Client: The target is the ArsR-type helix-turn-helix domain of MJ1398, from Methanocaldococcus jannaschii: VFILSRINLLDEEKVLLNDTRREIYNYILDNPGCHLRELSKNLNKPVSTLTWHLRILEKANLIKSKKFGNRLIYYPADMDMRDLPLLYLKNETQKS

The starting antibody Fv, numbered sequentially along each chain, is: VH: QITLKESGPTLVKPTQTLTLTCTFSGFSLNKHTIKISWIRQPPGKALEWLASINVIDHERYNPSLKSRLTVTKDTSKNQVVLTMTNMDPVDTATYYCARQRNRTFDYWGQGTLVTVSS VL: DIQMTQSPSSLSTSVGDRVTITCRASQDINRGLAWYQQKPGKAPKLLIYDASNLQSGVASRFSGSGSGTDFTFTISSLQPEDVATYFCQQAYSQPLTFGQGTKLEIK

Backbone model:
Amino acid sequence: VFILSRINLLDEEKVLLNDTRREIYNYILDNPGCHLRELSKNLNKPVSTLTWHLRILEKANLIKSKKFGNRLIYYPADMDMRDLPLLYLKNETQKS
Amino acid sequence: QITLKESGPTLVKPTQTLTLTCTFSGFSLNKHTIKISWIRQPPGKALEWLASINVIDHERYNPSLKSRLTVTKDTSKNQVVLTMTNMDPVDTATYYCARQRNRTFDYWGQGTLVTVSS
Amino acid sequence: DIQMTQSPSSLSTSVGDRVTITCRASQDINRGLAWYQQKPGKAPKLLIYDASNLQSGVASRFSGSGSGTDFTFTISSLQPEDVATYFCQQAYSQPLTFGQGTKLEIK
Repeated sequence: VFILSRINLLDEEKVLLNDTRREIYNYILDNPGCHLRELSKNLNKPVSTLTWHLRILEKANLIKSKKFGNRLIYYPADMDMRDLPLLYLKNETQKS
Repeated sequence: QITLKESGPTLVKPTQTLTLTCTFSGFSLNKHTIKISWIRQPPGKALEWLASINVIDHERYNPSLKSRLTVTKDTSKNQVVLTMTNMDPVDTATYYCARQRNRTFDYWGQGTLVTVSS
Repeated sequence: DIQMTQSPSSLSTSVGDRVTITCRASQDINRGLAWYQQKPGKAPKLLIYDASNLQSGVASRFSGSGSGTDFTFTISSLQPEDVATYFCQQAYSQPLTFGQGTKLEIK
């Protein structure tokens, strides 16, 4: 059972050894609720590159995504449910 | 019961390096979104955030002090260590460690007063 | 860096009175604001996060409101044990910064 579980899941430590994925993940840790264009702008990386790495981070259960308006926002998977309102900080200011 | 406690020297001479240890209990540093942070309060002045670290060594520093600060951890001992170089009398303050959740500080140590004086 | 300015710097009022303290941010921080209580010789205690959410175990007489740049902290009916200094903190961007505090006393 333990062996099968390890084989069937992406290893968090190995996923974060990639410099680009670690950079993306660290940005999301610092900026929960960020969206793809924000990542592209602030990390200076093409959207296609980011989309590929974000998918790997999601499969490894390091991040989650959520629809907010017409955008997909990203946040750390181990974020406490009580902290989910933090996702509003950046996205609500764009409306005001 | 969540507790944090700061330990280290209470008197430091100018130019010396300060090393403070935060020992915590009642929780494990095992979530990426939970950090241990260092904050100081000079006598009669506002609190100043210094640094933070999480379980995967994601470190953040106050840019005004970044060249002088290093934060490290030993998760097996439930400890986080702050090192601050080239101390000056203006650095006299009470130094706190705190658990950072979200971007707020929900549990604090009692603090330790560090006096920098020749 | 985001500067936080509190008003007033000190306040003296009577038990049972409504207390209001304000905090102004140097830029829009949405609802990314926390309030702390600090009694003499003690560490700060978190009272309110996200501008208006009460921390677990905090008395309901404490409340907060506001968004953007202007924030208000209220004690609905002052109690003797509320004598303390109160600080706001922006939780929007690093470096995290604090207001200079408001010292609350009872007449």

Consultant: All structures and binding effects here are model predictions, and experiments might show something different.

Client: Heavy-chain K35, in CDR-H1, forms a salt bridge with target D30. Is K35→R bad news for binding?

Consultant: Yes, it's predicted to be bad news. Arginine keeps the bridge, but heavy-chain H58 loses target D30, and heavy-chain R101 loses its bridge to target D80. The larger charged group may disturb its neighbours in this setting.

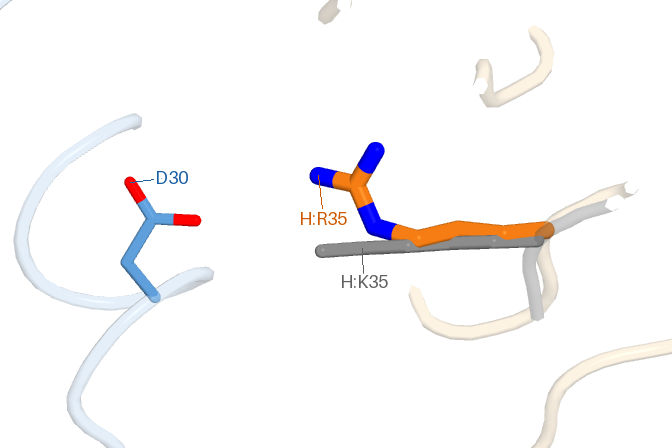
Heavy-chain K35→R beside target D30, with the old side chain gray, the new one orange and the target blue. Only one of the repeated predictions is pictured each time, with dashes for its possible hydrogen bonds; the discussion ignores those that don't recur across predictions.

Client: Heavy-chain K31, also in CDR-H1, only grazes target D78. How does the K31→Y variant fare against the baseline?

Consultant: It fares worse in the predictions. The ring rests against target D78, but hydrogen bonds vanish between heavy-chain T33 and D78, and between the heavy-chain I56 backbone and target R22. The added packing apparently cannot repay those losses.

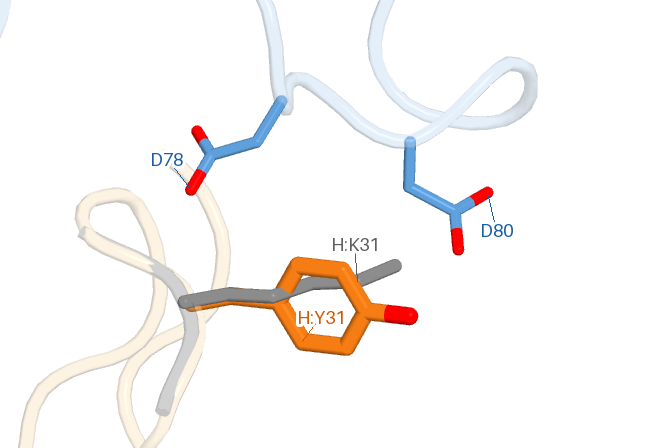
Heavy-chain K31→Y with target D78 and D80.

Client: Heavy-chain N102, in CDR-H3, lies against target D83 and L86. Light-chain N30, in CDR-L1, touches target L89 and T93 and hydrogen-bonds to the backbone of Y88 and L89. Any binding benefit from N102→K/N30→H?

Consultant: None. It's a large predicted liability, and the antibody has no reliable placement. Contacts therefore can't explain it, and this variant alone can't separate the swaps.

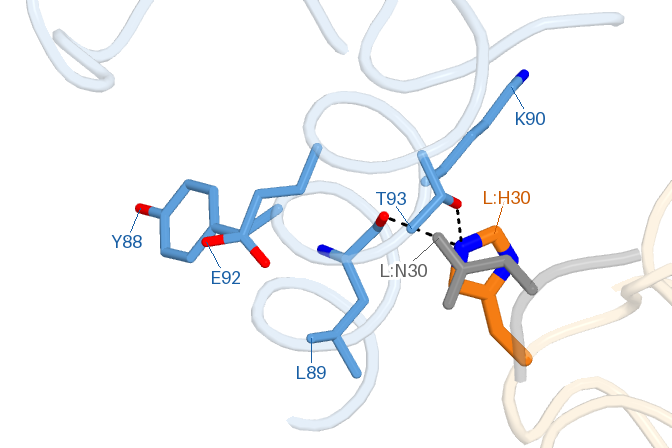
Light-chain N30→H with target Y88, L89 and T93.

Client: Heavy-chain R103, in CDR-H3, hydrogen-bonds to the backbone of target D30, whose side chain pairs with heavy-chain K35. Can K35→R/R103→K out-bind the baseline?

Consultant: Yes, it's predicted to, and it becomes the baseline. K103 keeps the backbone bond, while R35 has no lasting target contact. Since K35→R alone does worse, lysine at 103 seems to supply the gain, at least alongside R35. The contacts don't show why.

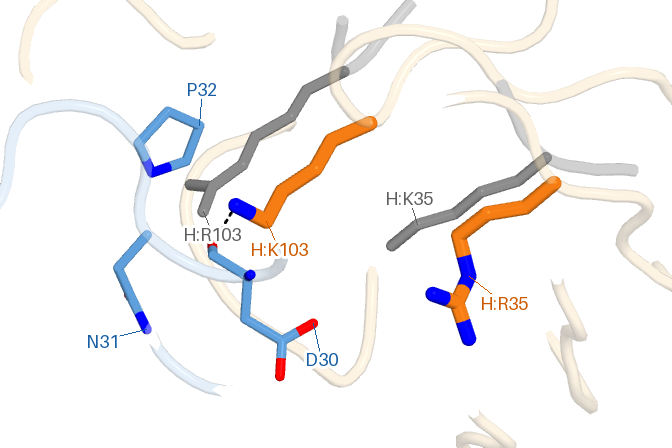
Heavy-chain K35→R/R103→K with target D30, N31 and P32.

Client: Heavy-chain R101, in CDR-H3, bridges to target D83 near the like-charged R82. Light-chain D50, in CDR-L2, touches target L86. Is binding impaired by R101→N/D50→M?

Consultant: Yes, predicted binding is impaired. Methionine reaches target L86 and L89, but asparagine offers D83 only a hydrogen bond. Losing the charge pair may outweigh the extra hydrophobic contact, though neither swap is isolated.

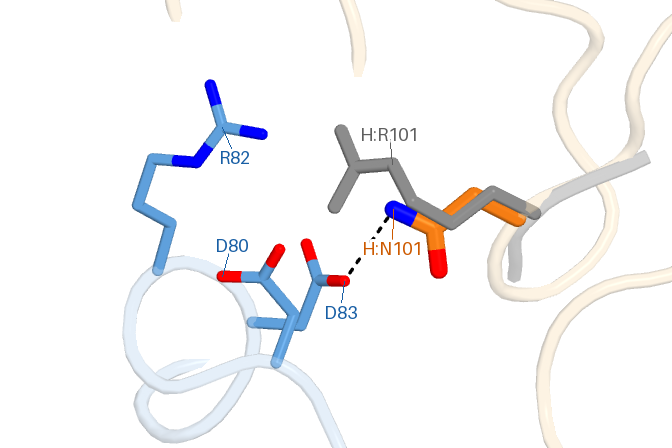
Heavy-chain R101→N with target D80, R82 and D83.

Client: Heavy-chain N102 now sits against target D83. Is N102→S bad news for binding?

Consultant: No, neither good nor bad, as modelled. The shorter serine scarcely reaches D83, suggesting that this contact contributes little. The baseline keeps N102.

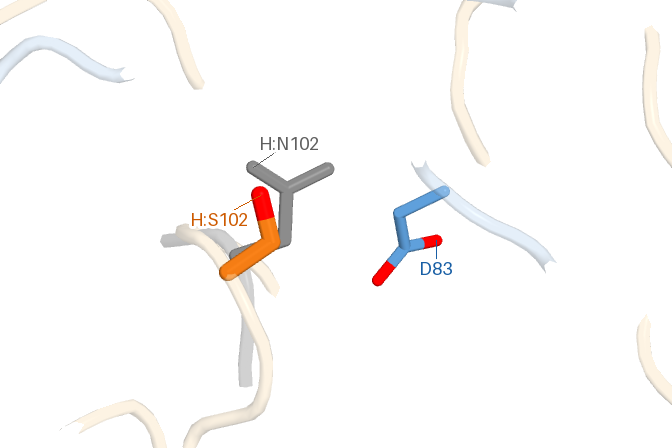
Heavy-chain N102→S with target D83.

Client: Heavy-chain K31 brushes target D78, and heavy-chain H58, in CDR-H2, lies against target N26 and L29. How does K31→N/H58→K compare with the baseline?

Consultant: It's predicted to fare far worse, with no dependable bound arrangement. A flexible lysine may be a poor substitute for a ring against that target helix, but the swap at 31 could contribute.

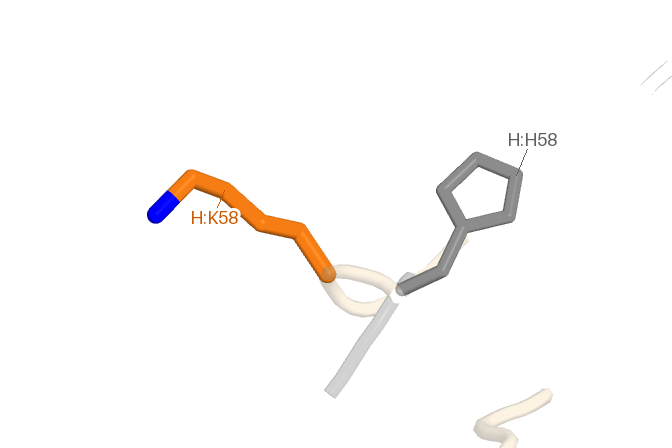
Heavy-chain H58→K, with the old binder laid onto the new pose.

Client: Heavy-chain T33, in CDR-H1, nestles against target P76, D78 and M79, hydrogen-bonding to D78's side chain and backbone. Heavy-chain K103 bonds to the target D30 backbone. Any benefit from T33→K/K103→H?

Consultant: None. It's a major predicted liability, leaving the complex uncertain. Lysine plausibly overfills the space that suits a small threonine, though histidine may also fail to replace K103.

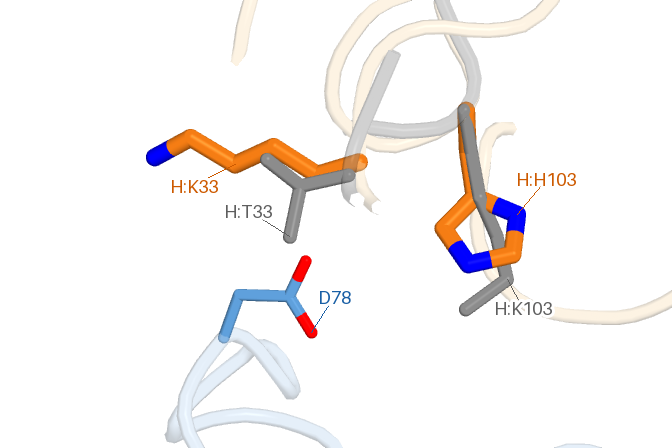
Heavy-chain T33→K/K103→H with target D78, the old binder overlaid on the new pose.

Client: Light-chain R31, in CDR-L1, has only a glancing contact with target L89. Can R31→Y out-bind the baseline?

Consultant: No, it's predicted to fall short. Tyrosine meets target L87, K90 and Q94 and hydrogen-bonds to Q94, but the antibody shifts and heavy-chain T33 loses its hold on target D78. A local gain seems to cost a more valuable anchor.

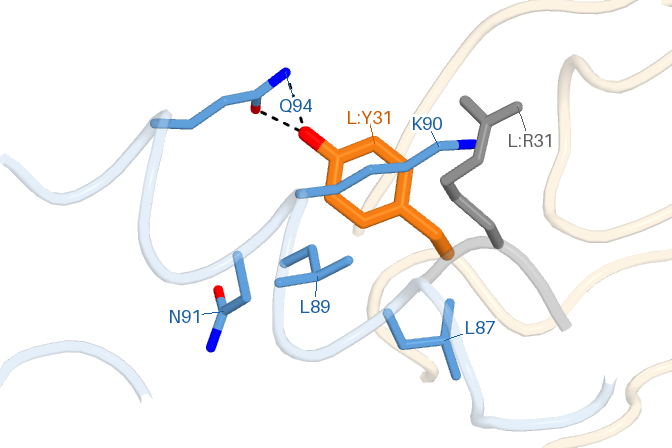
Light-chain R31→Y with target L87, L89, K90 and Q94.

Client: Heavy-chain R60, in CDR-H2, forms a salt bridge with target D30, and light-chain D50 touches target L86. Is binding impaired by R60→Y/D50→M?

Consultant: Yes, severely, in the model. Tyrosine leans on and hydrogen-bonds to target D30, and methionine stays on L86, yet heavy-chain T33 again loses target D78. That loss may explain the drop, and either swap could cause it.

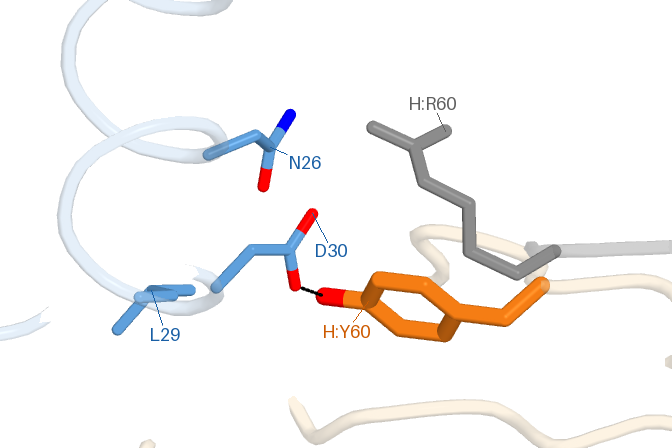
Heavy-chain R60→Y with target N26, L29 and D30.

Client: Heavy-chain R60 and R101 pair with target D30 and D83, respectively. Is R60→V/R101→Y bad news for binding?

Consultant: No, it's predicted to be good news, and this becomes the baseline. Tyrosine covers target D80, R82 and D83, hydrogen-bonding to D80. Valine hardly reaches target D30, but heavy-chain R35 now bridges to it and bonds to the target L29 backbone. Removing one arginine may let the other engage.

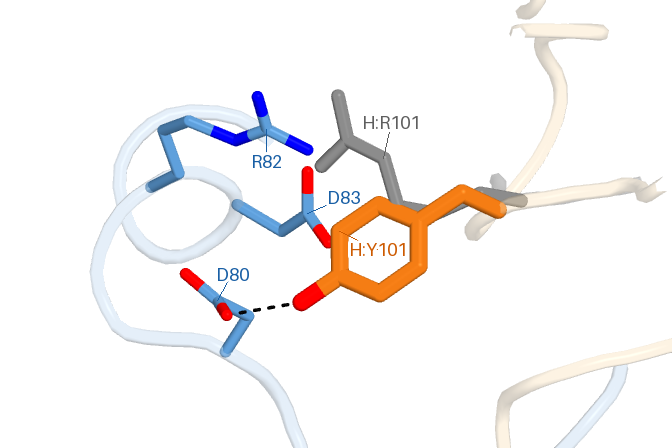
Heavy-chain R101→Y with target D80, R82 and D83.

Client: Heavy-chain V60 skims target D30, and heavy-chain N102 contacts target D83. How does V60→N/N102→S fare?

Consultant: About equally, by prediction, so the baseline stands. N60 hydrogen-bonds to target D30 and S102 still meets D83, while heavy-chain H58 loses its bond to target N26. These small changes may cancel.

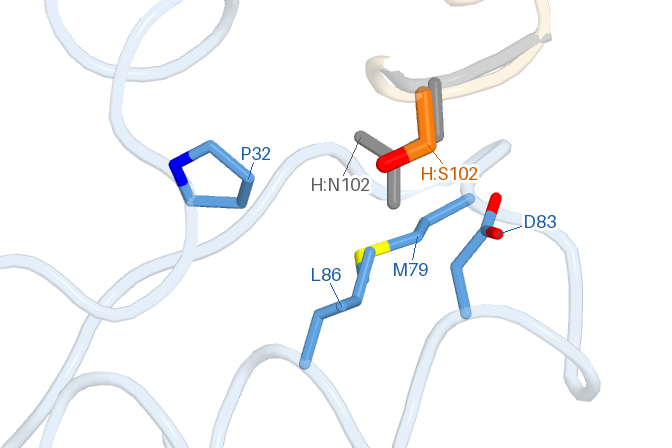
Heavy-chain N102→S with target P32, M79, D83 and L86.

Client: Heavy-chain H32, in CDR-H1, rests on and hydrogen-bonds to target Y25, while its backbone bonds to target D78. Heavy-chain H58 touches and hydrogen-bonds to target N26 and D30. Any benefit from H32→K/H58→T?

Consultant: None. Predicted binding is far worse, with no trustworthy pose. Both swaps remove rings that combine packing with hydrogen bonding, a likely cause, although their shares are unknown.

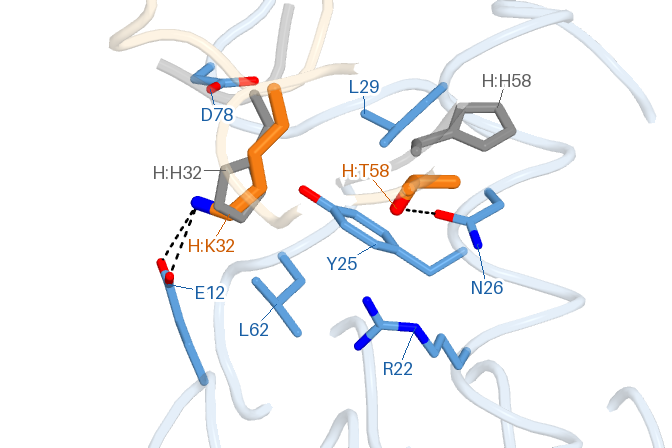
Heavy-chain H32→K/H58→T with target Y25, N26, L29 and D78.

Client: Heavy-chain V60 remains at the edge of target D30. Can V60→N alone out-bind the baseline?

Consultant: No, it's a predicted tie, and valine stays. Asparagine gains a hydrogen bond to D30, but heavy-chain T33 and I56 each lose one, to the target D78 backbone and R22 respectively, which may offset it.

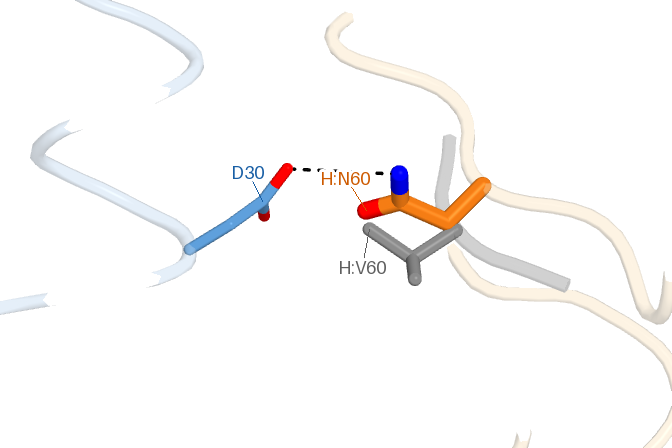
Heavy-chain V60→N with target D30.

Client: Light-chain N30 lies against target L89 and T93. Is binding impaired by N30→M?

Consultant: No, it's expected to be preserved. Methionine settles against target L89 and K90, suggesting that this position doesn't require a polar side chain. The baseline is unchanged.

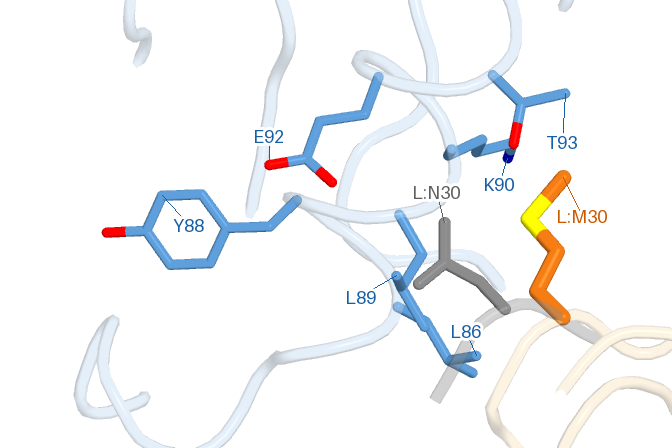
Light-chain N30→M with target L89, K90 and T93.

Client: Heavy-chain T33 contacts target P76 and hydrogen-bonds to D78, while light-chain D28, in CDR-L1, just brushes target T93. Is T33→N/D28→T bad news for binding?

Consultant: Yes, very bad news in the predictions, which give no convincing complex. I suspect the swap at 33, since an amide has a different reach and shape from threonine's hydroxyl and methyl, but it isn't isolated.

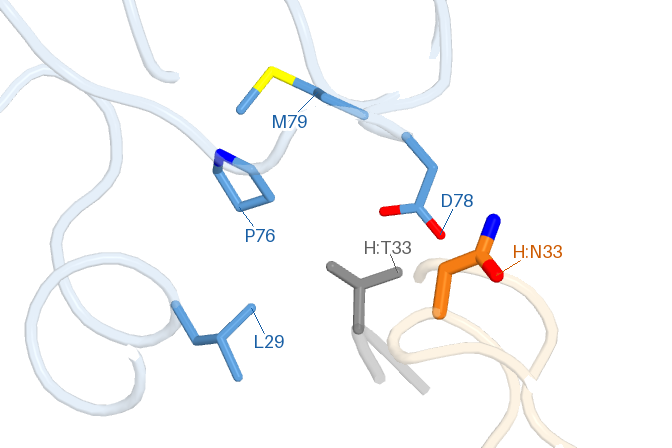
Heavy-chain T33→N with target L29, P76, D78 and M79.

Client: Light-chain N30 still touches target L89 and T93. How does N30→H fare on its own?

Consultant: About equally, as modelled, so it isn't kept. Histidine makes only faint contact with target L89, K90, E92 and Q94. This tolerance points to heavy-chain N102→K as the trouble in their earlier pairing, although the baseline has since changed.

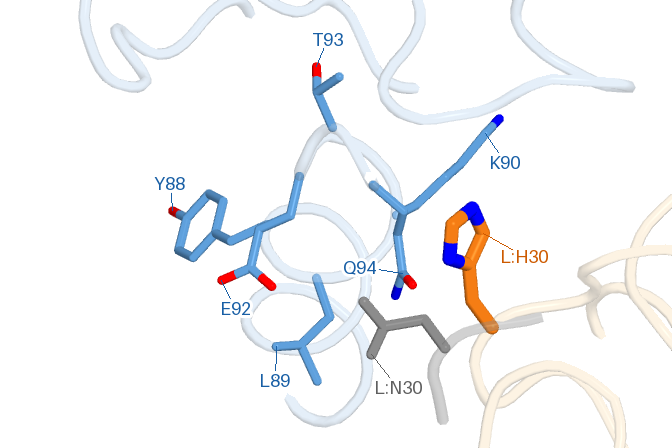
Light-chain N30→H with target L89, K90, E92 and Q94.

Client: Heavy-chain Y101 covers target D80, R82 and D83 and hydrogen-bonds to D80. Any binding benefit from Y101→R?

Consultant: Yes, a predicted benefit, and it's carried forward. Arginine covers the same residues and restores the D83 salt bridge, which apparently outweighs repulsion from target R82. This reversal also isolates heavy-chain R60→V as the helpful half of the earlier pair.

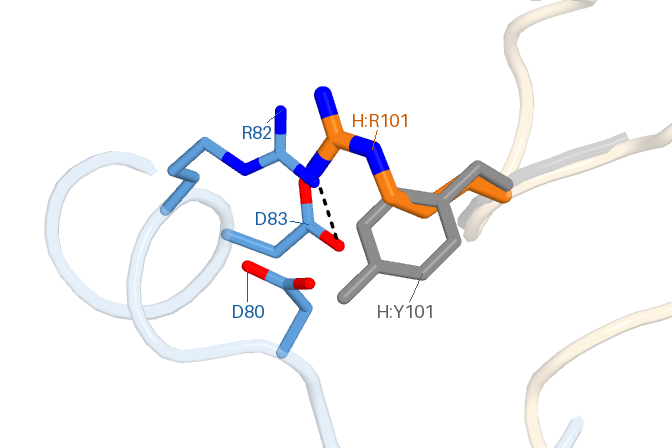
Heavy-chain Y101→R with target D80, R82 and D83.

Client: Which design comes out best overall?

Consultant: The one carrying heavy-chain K35→R/R60→V/R103→K. It is predicted to bind far better than the start, with a confidently modelled interface: VH: QITLKESGPTLVKPTQTLTLTCTFSGFSLNKHTIRISWIRQPPGKALEWLASINVIDHEVYNPSLKSRLTVTKDTSKNQVVLTMTNMDPVDTATYYCARQRNKTFDYWGQGTLVTVSS VL: DIQMTQSPSSLSTSVGDRVTITCRASQDINRGLAWYQQKPGKAPKLLIYDASNLQSGVASRFSGSGSGTDFTFTISSLQPEDVATYFCQQAYSQPLTFGQGTKLEIK

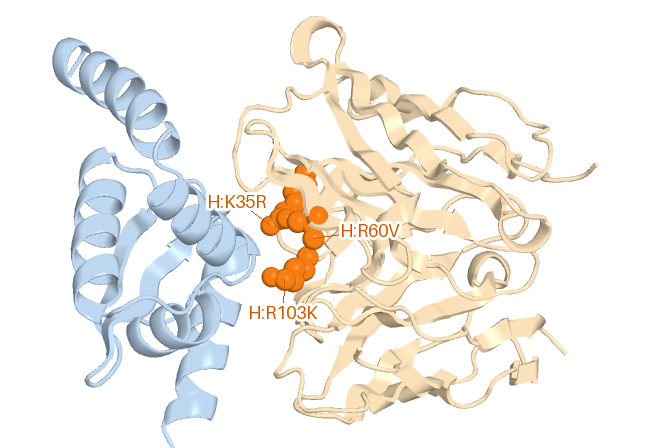
The final complex, with the target pale blue, the binder pale orange and side chains that differ from the start as orange spheres.

Client: What does this target want from a binder?

Consultant: The predictions favor a small hydrogen-bonding threonine at heavy-chain 33, against target P76, D78 and M79. They also favor keeping heavy-chain H32, I56 and H58, whose rings and hydrophobic bulk fit along the target helix from R22 to D30.

Positive charge is favored where it is well placed: heavy-chain R101 at target D83, and heavy-chain R35 together with K103 at target D30. Heavy-chain 60 does better compact and neutral, as valine or asparagine, than as another arginine. Light-chain 30 accepts methionine or histidine, and heavy-chain 102 accepts serine, without gain.

The predictions argue against tyrosine at position 31 of either chain, probably against lysine at heavy-chain 102, and against new contacts that pull heavy-chain T33 away from target D78.